# Design review: a 63-residue minibinder against fluoroacetyl-CoA thioesterase

The target was fluoroacetyl-CoA thioesterase from the Colletotrichum gloeosporioides species complex; the chain used may be one domain of it.

Target sequence: MAMSALGIDTSSSASFRVKPTDLASAISTDPQDEFPSVFATSGLVTILKITSVRVLKPYLEPGQLSVGVTVDVSHTAPTPGDALVTAEATYKAKEGKRFVFDVLASNEGARFGVAVHKRAVVDAQRLLVGAKKRVADSPSQSA

Starting binder sequence: MMEEIIKEMPEEDRKNVLKMLEIIKEAGGKDEEVVSELWDVIAEMLMETLMDMQEAEEKEAAQ

Modelled complex:
Amino acid sequence: MAMSALGIDTSSSASFRVKPTDLASAISTDPQDEFPSVFATSGLVTILKITSVRVLKPYLEPGQLSVGVTVDVSHTAPTPGDALVTAEATYKAKEGKRFVFDVLASNEGARFGVAVHKRAVVDAQRLLVGAKKRVADSPSQSA
Amino acid sequence: MMEEIIKEMPEEDRKNVLKMLEIIKEAGGKDEEVVSELWDVIAEMLMETLMDMQEAEEKEAAQ
């Protein structure tokens, strides 16, 4: 299926169990580092991204992938470990080459995260060629 | 382990991740922006694969 078939309001939903490794307290090896035992904002960003990827994936052609461009997230309530969280991503607009998603995250119906996330679709081989060229052109040693 | 997740990727995705890892190694600390961008892509592909594996296991276990 092609990207032109992607309609506004196409959505995906995914549920995630918050694991000890998803807690803010897991960022440090020392429990005295003042990180609370709640779902980390980095974990929230991850589930927002993955849920948005699932919206795009059926429309990607072989050799295409999507990459995150921006995340504008509000993490508005704490969520404990072992909670079941649900993310819902909805495609709302295309801004140039960027696909814009509204994403909501909730725990048993109570919203705790709201985001606007933008992704670009890229050809994987073009990405690899460009990355290799940038490394080769790096000024670490003039060659 | 990342290697186990990579092994379960669709073949095209696995080849691309391995090429990204090779570029990161070749960079040798150069061009932190490119390295960071590649790691972001790899991390998303790894997580998506892990979640697909978990969903497939849950579906089979339910029947």

The site on the target combined greasy and basic surface. Ile50, Val53, Leu127, Leu128, Ala131 and Val135 offered nonpolar contacts, while Lys49, Arg54, Lys57, Arg119, Lys132 and Arg134 brought positive charge. The starting binder met it with two helices. On helix 2, binder Lys19, Met20, Ile23 and Ala27 lay along target Leu128 to Val135, and binder Glu12 hydrogen-bonded to the backbone of target Gly63. On helix 3, binder Leu38 touched target Ala131 and binder Met47 and Met51 reached target Ile50, while binder Glu37, Glu44, Glu48 and Glu55 formed salt bridges with basic target residues.

Every structure and every effect on binding described here was computed, and none was measured. Each variant was compared with the reference, meaning the best design up to that point; the starting binder was the first reference.

1. This variant carried three substitutions: lysine 19 to tyrosine on helix 2, and glutamate 37 to tyrosine and methionine 51 to glutamate on helix 3. It ranked lower than the reference, which was kept. In the reference, binder Lys19 touched target Leu128, Glu37 paired with target Arg134, and Met51 lay against target Phe16 and Ile50. The variant gave no pose reliable enough to show what replaced these contacts. Placing a charge at 51, beside nonpolar residues, may have hurt, but the three effects cannot be separated.

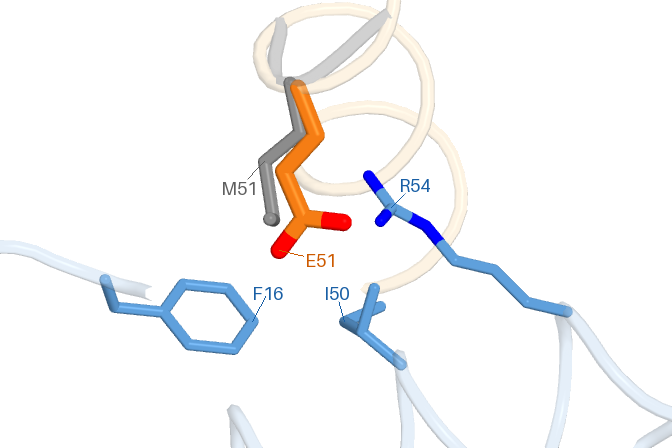
Methionine 51 to glutamate, laid onto the earlier design's pose, with the old side chain in gray, the new one in orange and target Phe16, Ile50 and Arg54 in blue. Dashes in these pictures mark polar contacts in a single prediction; the description keeps to bonds found in a majority of the models.

2. Glutamate 37 was changed to aspartate and leucine 38 to phenylalanine, neighbors on helix 3. The variant's predicted affinity was lower, so the reference stood. Binder Glu37 had formed a salt bridge with target Arg134, and Leu38 had touched target Ala131. No trustworthy pose came out for the new pair. Aspartate keeps the charge but is shorter, and phenylalanine is bulkier than leucine; either change could have contributed.

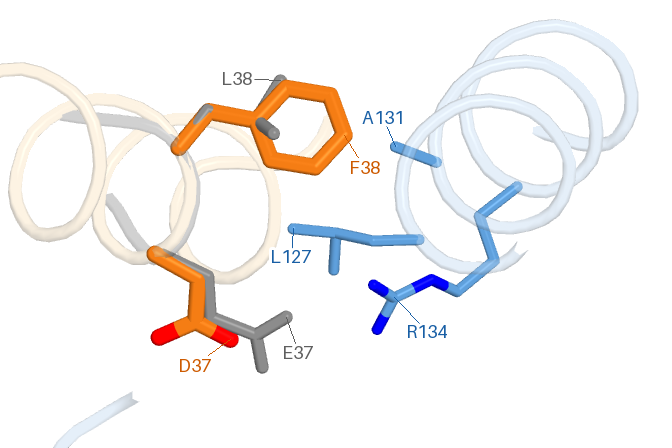
Leucine 38 to phenylalanine and glutamate 37 to aspartate, laid onto the earlier design's pose, near target Leu127, Ala131 and Arg134.

3. On helix 2, glutamate 12 became asparagine and isoleucine 23 became phenylalanine. Ranked against the reference, the variant came out lower and was not carried forward. The original Glu12 side chain hydrogen-bonded to the backbone of target Gly63, and Ile23 lay against target Leu128, Ala131 and Lys132. The model was too uncertain to say whether either contact survived. One possible reason is the larger aromatic ring at 23, though the asparagine may matter as much.

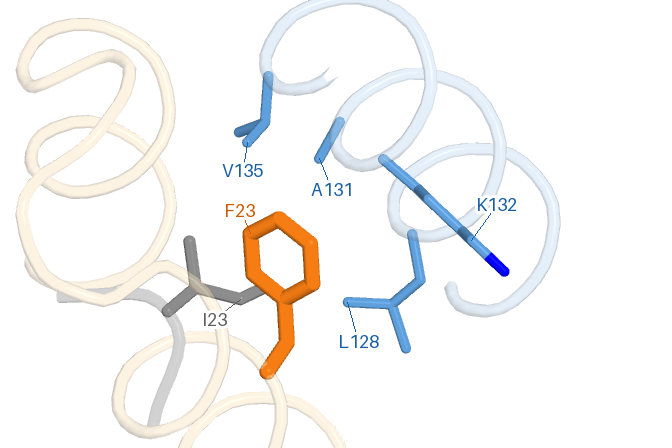
Isoleucine 23 to phenylalanine, near target Leu128, Ala131, Lys132 and Val135.

4. A single substitution, glutamate 48 to leucine, was made on helix 3. The variant ranked far higher and became the new reference. Binder Glu48 had touched target Lys57 and formed a salt bridge with it. Leu48 gave up the salt bridge, kept contact with Lys57 and added target Ile50, while binder Met51 gained target Ala14. The likely reason is that a nonpolar side chain suited Ile50 better than a charged one, by enough to outweigh the lost ion pair.

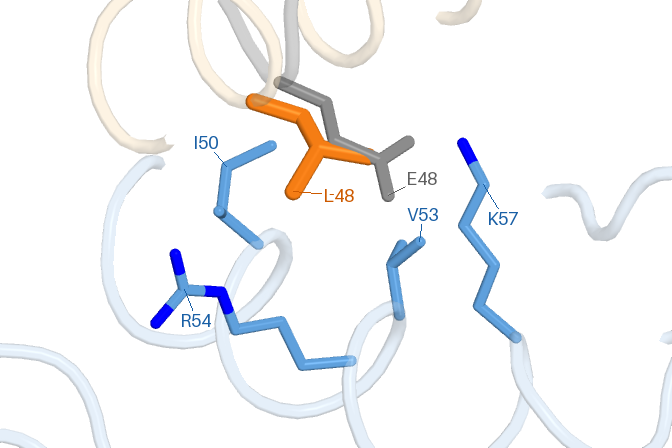
Glutamate 48 to leucine, near target Ile50, Val53, Arg54 and Lys57.

5. Glutamate 26, on helix 2, was changed to tryptophan, and lysine 30, in the loop that follows, to glutamate. This variant ranked lower, leaving the reference in place. Binder Glu26 had formed a salt bridge with target Lys132. Trp26 instead lay against target Lys132, Val135 and Ala136, and its backbone hydrogen-bonded to target Gln141. Residue 30 went from no lasting contact to touching target Ser140. More contacts did not mean a better rank; loss of the charge pair with Lys132 may be part of the reason.

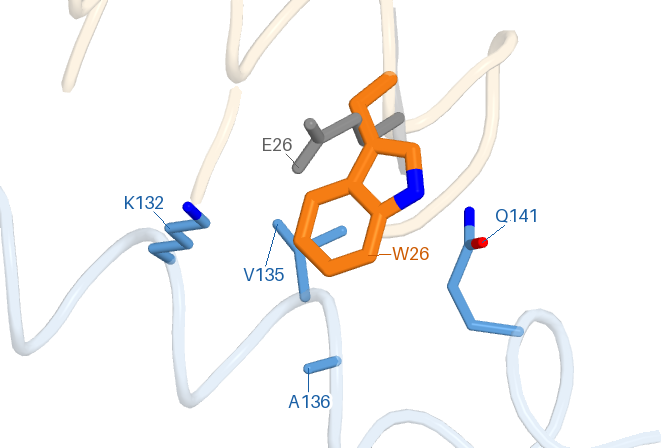
Glutamate 26 to tryptophan, near target Lys132, Val135, Ala136 and Gln141.

6. Alanine 27 on helix 2 was replaced by glutamate, and leucine 38 on helix 3 by methionine. Predicted affinity was far lower, and the reference did not change. Binder Ala27 had rested on target Val135 and Leu38 on target Ala131, both nonpolar. The variant's pose could not be read with confidence. A charged glutamate facing Val135 is a plausible cause, but the methionine was not tested separately.

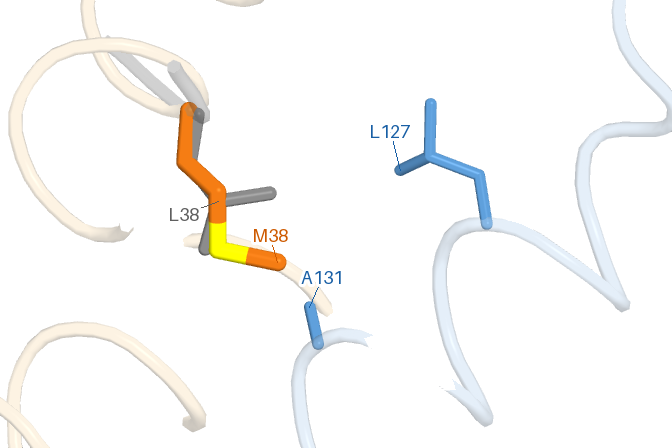
Leucine 38 to methionine, laid onto the earlier design's pose, near target Leu127 and Ala131.

7. Two helix 2 residues were changed: glutamate 12 to glutamine and lysine 19 to leucine. The variant ranked lower than the reference and was set aside. Gln12 lost the hydrogen bond to the backbone of target Gly63 and held no lasting contact. Leu19 still touched target Leu128, as Lys19 had, and binder Asn16 joined it there. The lost hydrogen bond fits the lower rank, although the leucine may also have played a part.

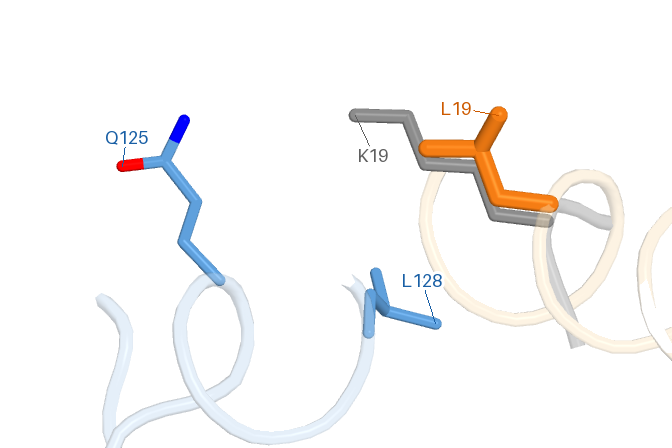
Lysine 19 to leucine, near target Gln125 and Leu128.

8. Three substitutions were combined: aspartate 31 to asparagine in the loop, and valine 41 to isoleucine and aspartate 52 to glutamate on helix 3. The variant ranked higher and became the new reference. Asn31 kept Asp31's contact with target Val135 and its hydrogen bond to target Ser138. Val41 had made only slight contact with target Val67, whereas Ile41 lay against both Val67 and Leu127. Residue 52 largely lost its salt bridge with target Arg54, and binder Glu12 gained contact with target Pro62. The larger nonpolar side chain at 41 may have helped, but the trio was never split.

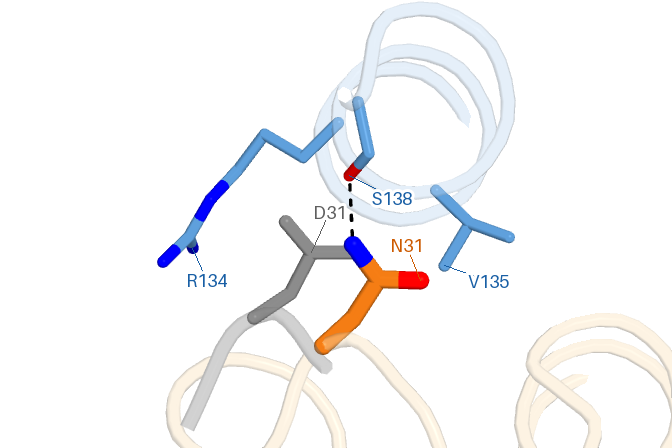
Aspartate 31 to asparagine, near target Arg134, Val135 and Ser138.

9. Aspartate 13 to asparagine and methionine 20 to phenylalanine, on helix 2, were joined by glutamate 44 to aspartate on helix 3. The result ranked far lower than the reference, which was retained. Asn13 lost a salt bridge with target Lys57, though binder Glu52 gained one there. Phe20 kept target Leu128 and added Leu65 and Leu127, while binder Ile23 let go of Leu128. Asp44 held its salt bridges with target Lys49 and Arg119 but lost its other contact with Lys49. These mixed changes do not explain so large a drop.

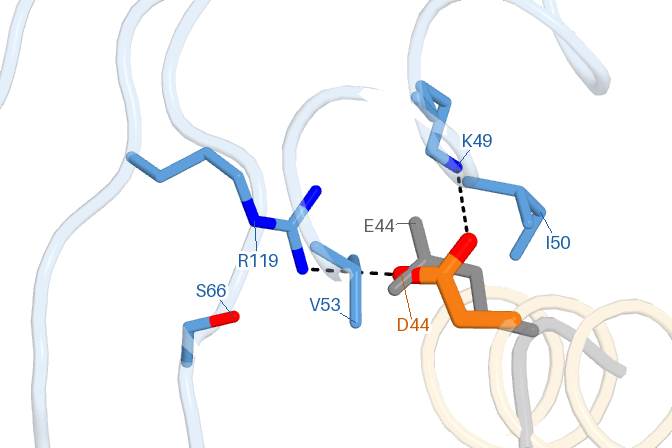
Glutamate 44 to aspartate, near target Lys49, Ile50, Val53, Ser66 and Arg119.

10. Glutamate 44, on helix 3, was changed to serine and nothing else was altered. Predicted affinity was lower, and the reference held. Binder Glu44 had bridged target Lys49 and Arg119; Ser44 made no lasting contact. Binder Asp40 picked up a salt bridge with Lys49, but nothing was gained at Arg119. The uncharged serine could not pair with these two basic residues, which probably accounts for the lower rank.

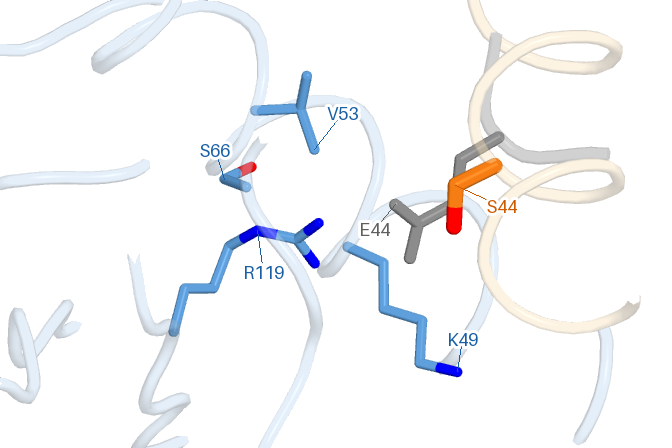
Glutamate 44 to serine, near target Lys49, Val53, Ser66 and Arg119.

11. On helix 3, glutamate 37 became serine and leucine 48 became histidine. The variant ranked far lower and was not adopted. In the reference, binder Glu37 paired with target Arg134, and Leu48 lay against target Ile50, Arg54 and Lys57. The new interface was not predicted reliably. Serine cannot supply the charge that paired with Arg134, and histidine is more polar than leucine, so both are suspects.

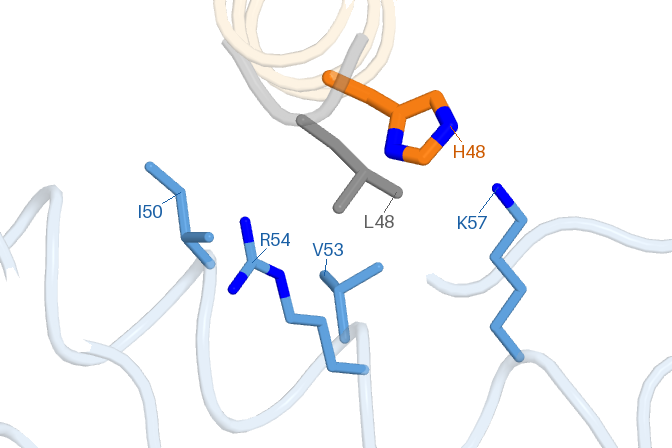
Leucine 48 to histidine, near target Ile50, Val53, Arg54 and Lys57.

12. Methionine 51, on helix 3, was the only residue altered, to glutamine. The variant ranked level with the reference, which was kept. Gln51 still touched target Phe16 and Ile50, gave up Ala14 and Arg54, and added Thr46. Elsewhere, binder Glu44 gained a hydrogen bond to the backbone of target Gly68 and Met47 a contact with target Lys49. In exchange, binder Glu12 lost Pro62, Asp13 its salt bridge with Lys57, and Leu48 its contact with Lys57. Gains and losses seem to have roughly balanced.

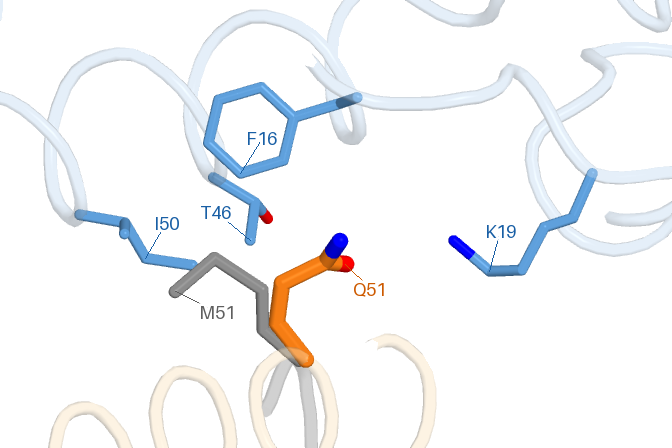
Methionine 51 to glutamine, with the old binder laid onto the new pose, near target Phe16, Lys19, Thr46 and Ile50.

13. Glutamate 12 to arginine and lysine 19 to isoleucine, on helix 2, were combined with glutamate 37 to tyrosine on helix 3. This variant ranked lower, so the reference carried on. Arg12 kept target Pro62 but lost the hydrogen bond to the backbone of Gly63. Ile19 stayed on target Leu128. Tyr37 exchanged its salt bridge with target Arg134 for contact with Leu127. Binder Asn16 gained Leu128 and Ile23 gained Val135, while Glu44 lost its nonpolar contact with Lys49. The loss of two acidic side chains may have outweighed the gains.

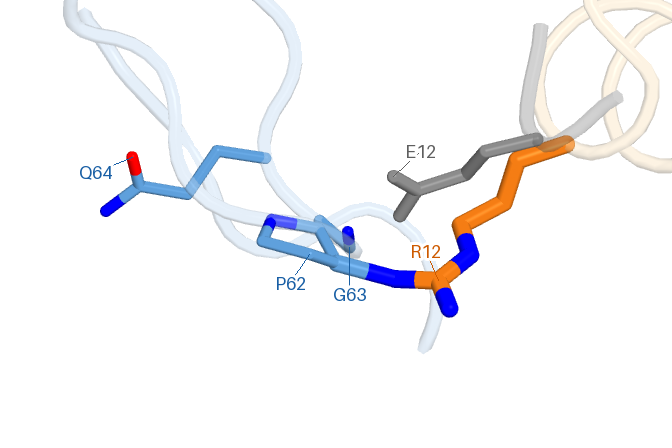
Glutamate 12 to arginine, near target Pro62, Gly63 and Gln64.

14. Leucine 48 was returned to glutamate, and alanine 56, also on helix 3, was changed to glutamate. The variant's predicted affinity was lower, and it was dropped. Glu48 regained the salt bridge with target Lys57 and still touched Ile50, but lost Arg54. Residue 56 had no lasting contact before or after. Binder Asn31 lost its hydrogen bond to target Ser138, and Met51 lost Ala14 and Arg54. As before at this position, a charge beside Ile50 appears to have cost more than the ion pair returned, with the change at 56 a possible contributor.

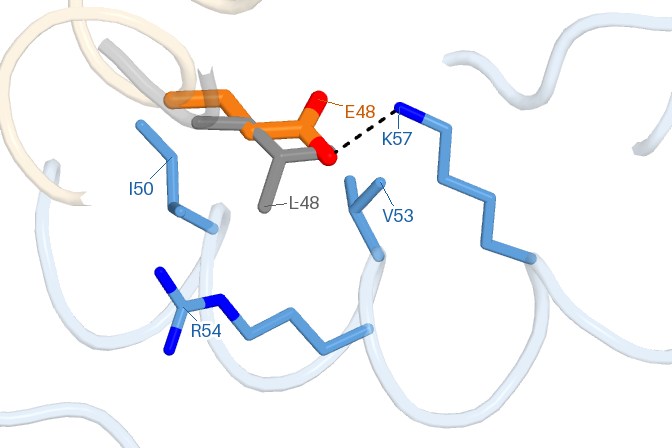
Leucine 48 to glutamate, near target Ile50, Val53, Arg54 and Lys57.

15. Leucine 38, on helix 3, was changed to isoleucine, alone. The variant ranked lower and the reference remained. Ile38 touched target Ala131 just as Leu38 had, and no other contact shifted. The two side chains are equal in size and both nonpolar, so the contacts do not explain the loss.

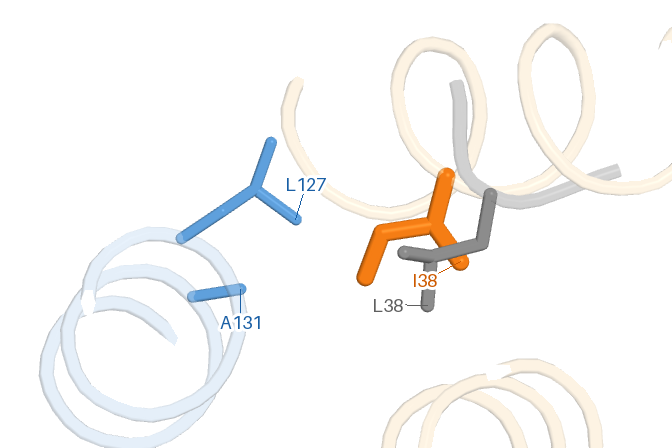
Leucine 38 to isoleucine, near target Leu127 and Ala131.

16. Lysine 30 in the loop was changed to leucine, and on helix 3 glutamate 44 became tryptophan and methionine 47 became tyrosine. The variant ranked far lower, and the reference was unchanged. Binder Lys30 had touched target Gln141, Glu44 had bridged target Lys49 and Arg119, and Met47 had lain against target Ile50. Their replacements could not be placed with confidence. Tryptophan carries no charge to pair with Lys49 and Arg119, which may explain part of the drop.

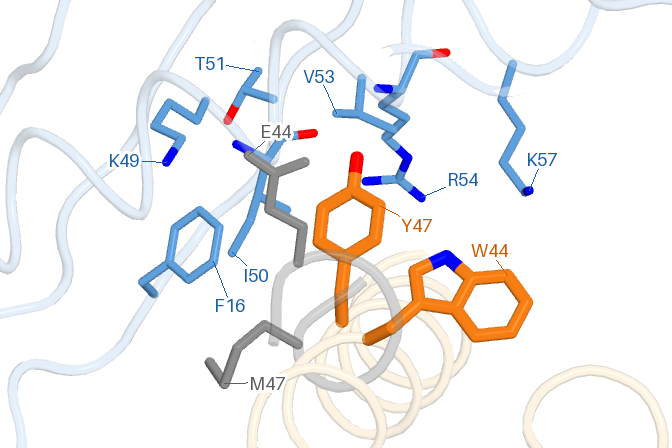
Glutamate 44 to tryptophan and methionine 47 to tyrosine, laid onto the earlier design's pose, near target Phe16, Lys49, Ile50, Thr51, Val53, Arg54 and Lys57.

17. Methionine 1, in the leading loop, was changed to serine, and leucine 48 on helix 3 to valine. The variant ranked higher and replaced the reference. Residue 1 made no lasting contact in either design. Val48 kept target Ile50 and gained Val53, but no longer touched Arg54 or Lys57. Binder Glu44 lost its nonpolar contact with Lys49 and Met51 lost Ala14. Valine, smaller but still nonpolar, appears to suit Ile50 and Val53, though the serine's share is unknown.

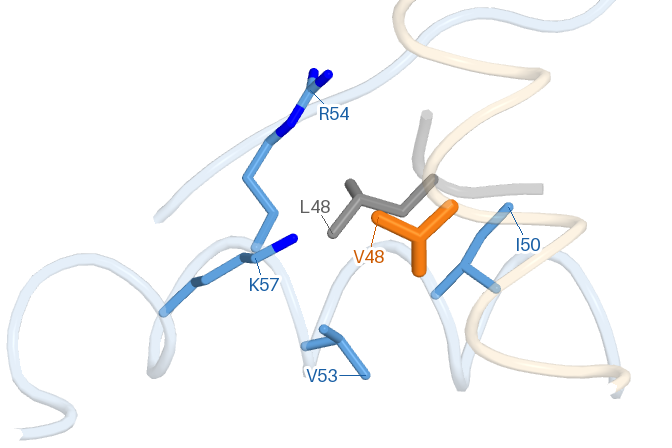
Leucine 48 to valine, near target Ile50, Val53, Arg54 and Lys57.

This last variant was the best design overall, and it ranked far higher than the starting binder. It differed from it by serine 1, asparagine 31, isoleucine 41, valine 48 and glutamate 52.

Final binder sequence: SMEEIIKEMPEEDRKNVLKMLEIIKEAGGKNEEVVSELWDIIAEMLMVTLMEMQEAEEKEAAQ

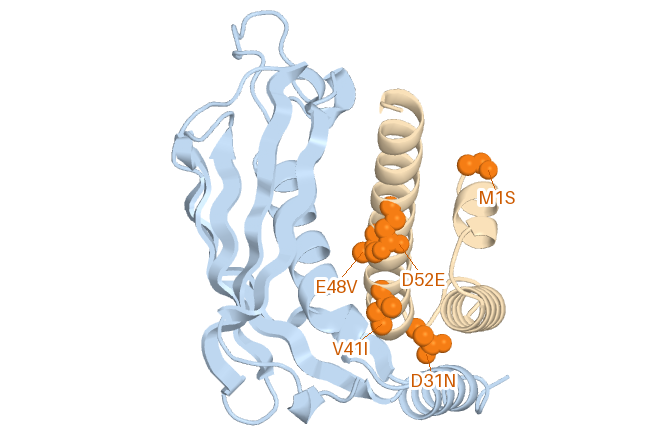
The whole final complex, with the target in pale blue, the binder in pale orange and the side chains that differ from the start as orange spheres.

What this target wants from a binder

The predictions most clearly favor a nonpolar side chain at binder position 48, facing target Ile50 and Val53. Leucine ranked far above glutamate when tested alone, and valine ranked higher still, alongside a change at position 1. Glutamate and histidine ranked lower, each with a second substitution.

They also favor glutamate at 44, where it can pair with target Lys49 and Arg119. Serine alone ranked lower, as did sets containing aspartate or tryptophan. Glutamate at 12 and 37 looks worth keeping, for the backbone of Gly63 and for Arg134, but every replacement there came with other changes.

Leucine is the favored choice at 38, against target Ala131: isoleucine alone ranked lower, for reasons the contacts do not show. Position 51 accepted methionine or glutamine about equally, while glutamate there was tried only in a set that ranked lower. Isoleucine at 41, against target Val67 and Leu127, belonged to a set that ranked higher, so its own value is likely but unproven. Along helix 2, sets that changed positions 19, 20, 23, 26 or 27 all ranked lower, which favors leaving those residues alone until each is tested singly.

What to avoid, on these predictions, is charge at 48 and loss of the acid at 44. Contact gains alone are also a poor guide, since tryptophan 26 and phenylalanine 20 both gained contacts in variants that ranked lower.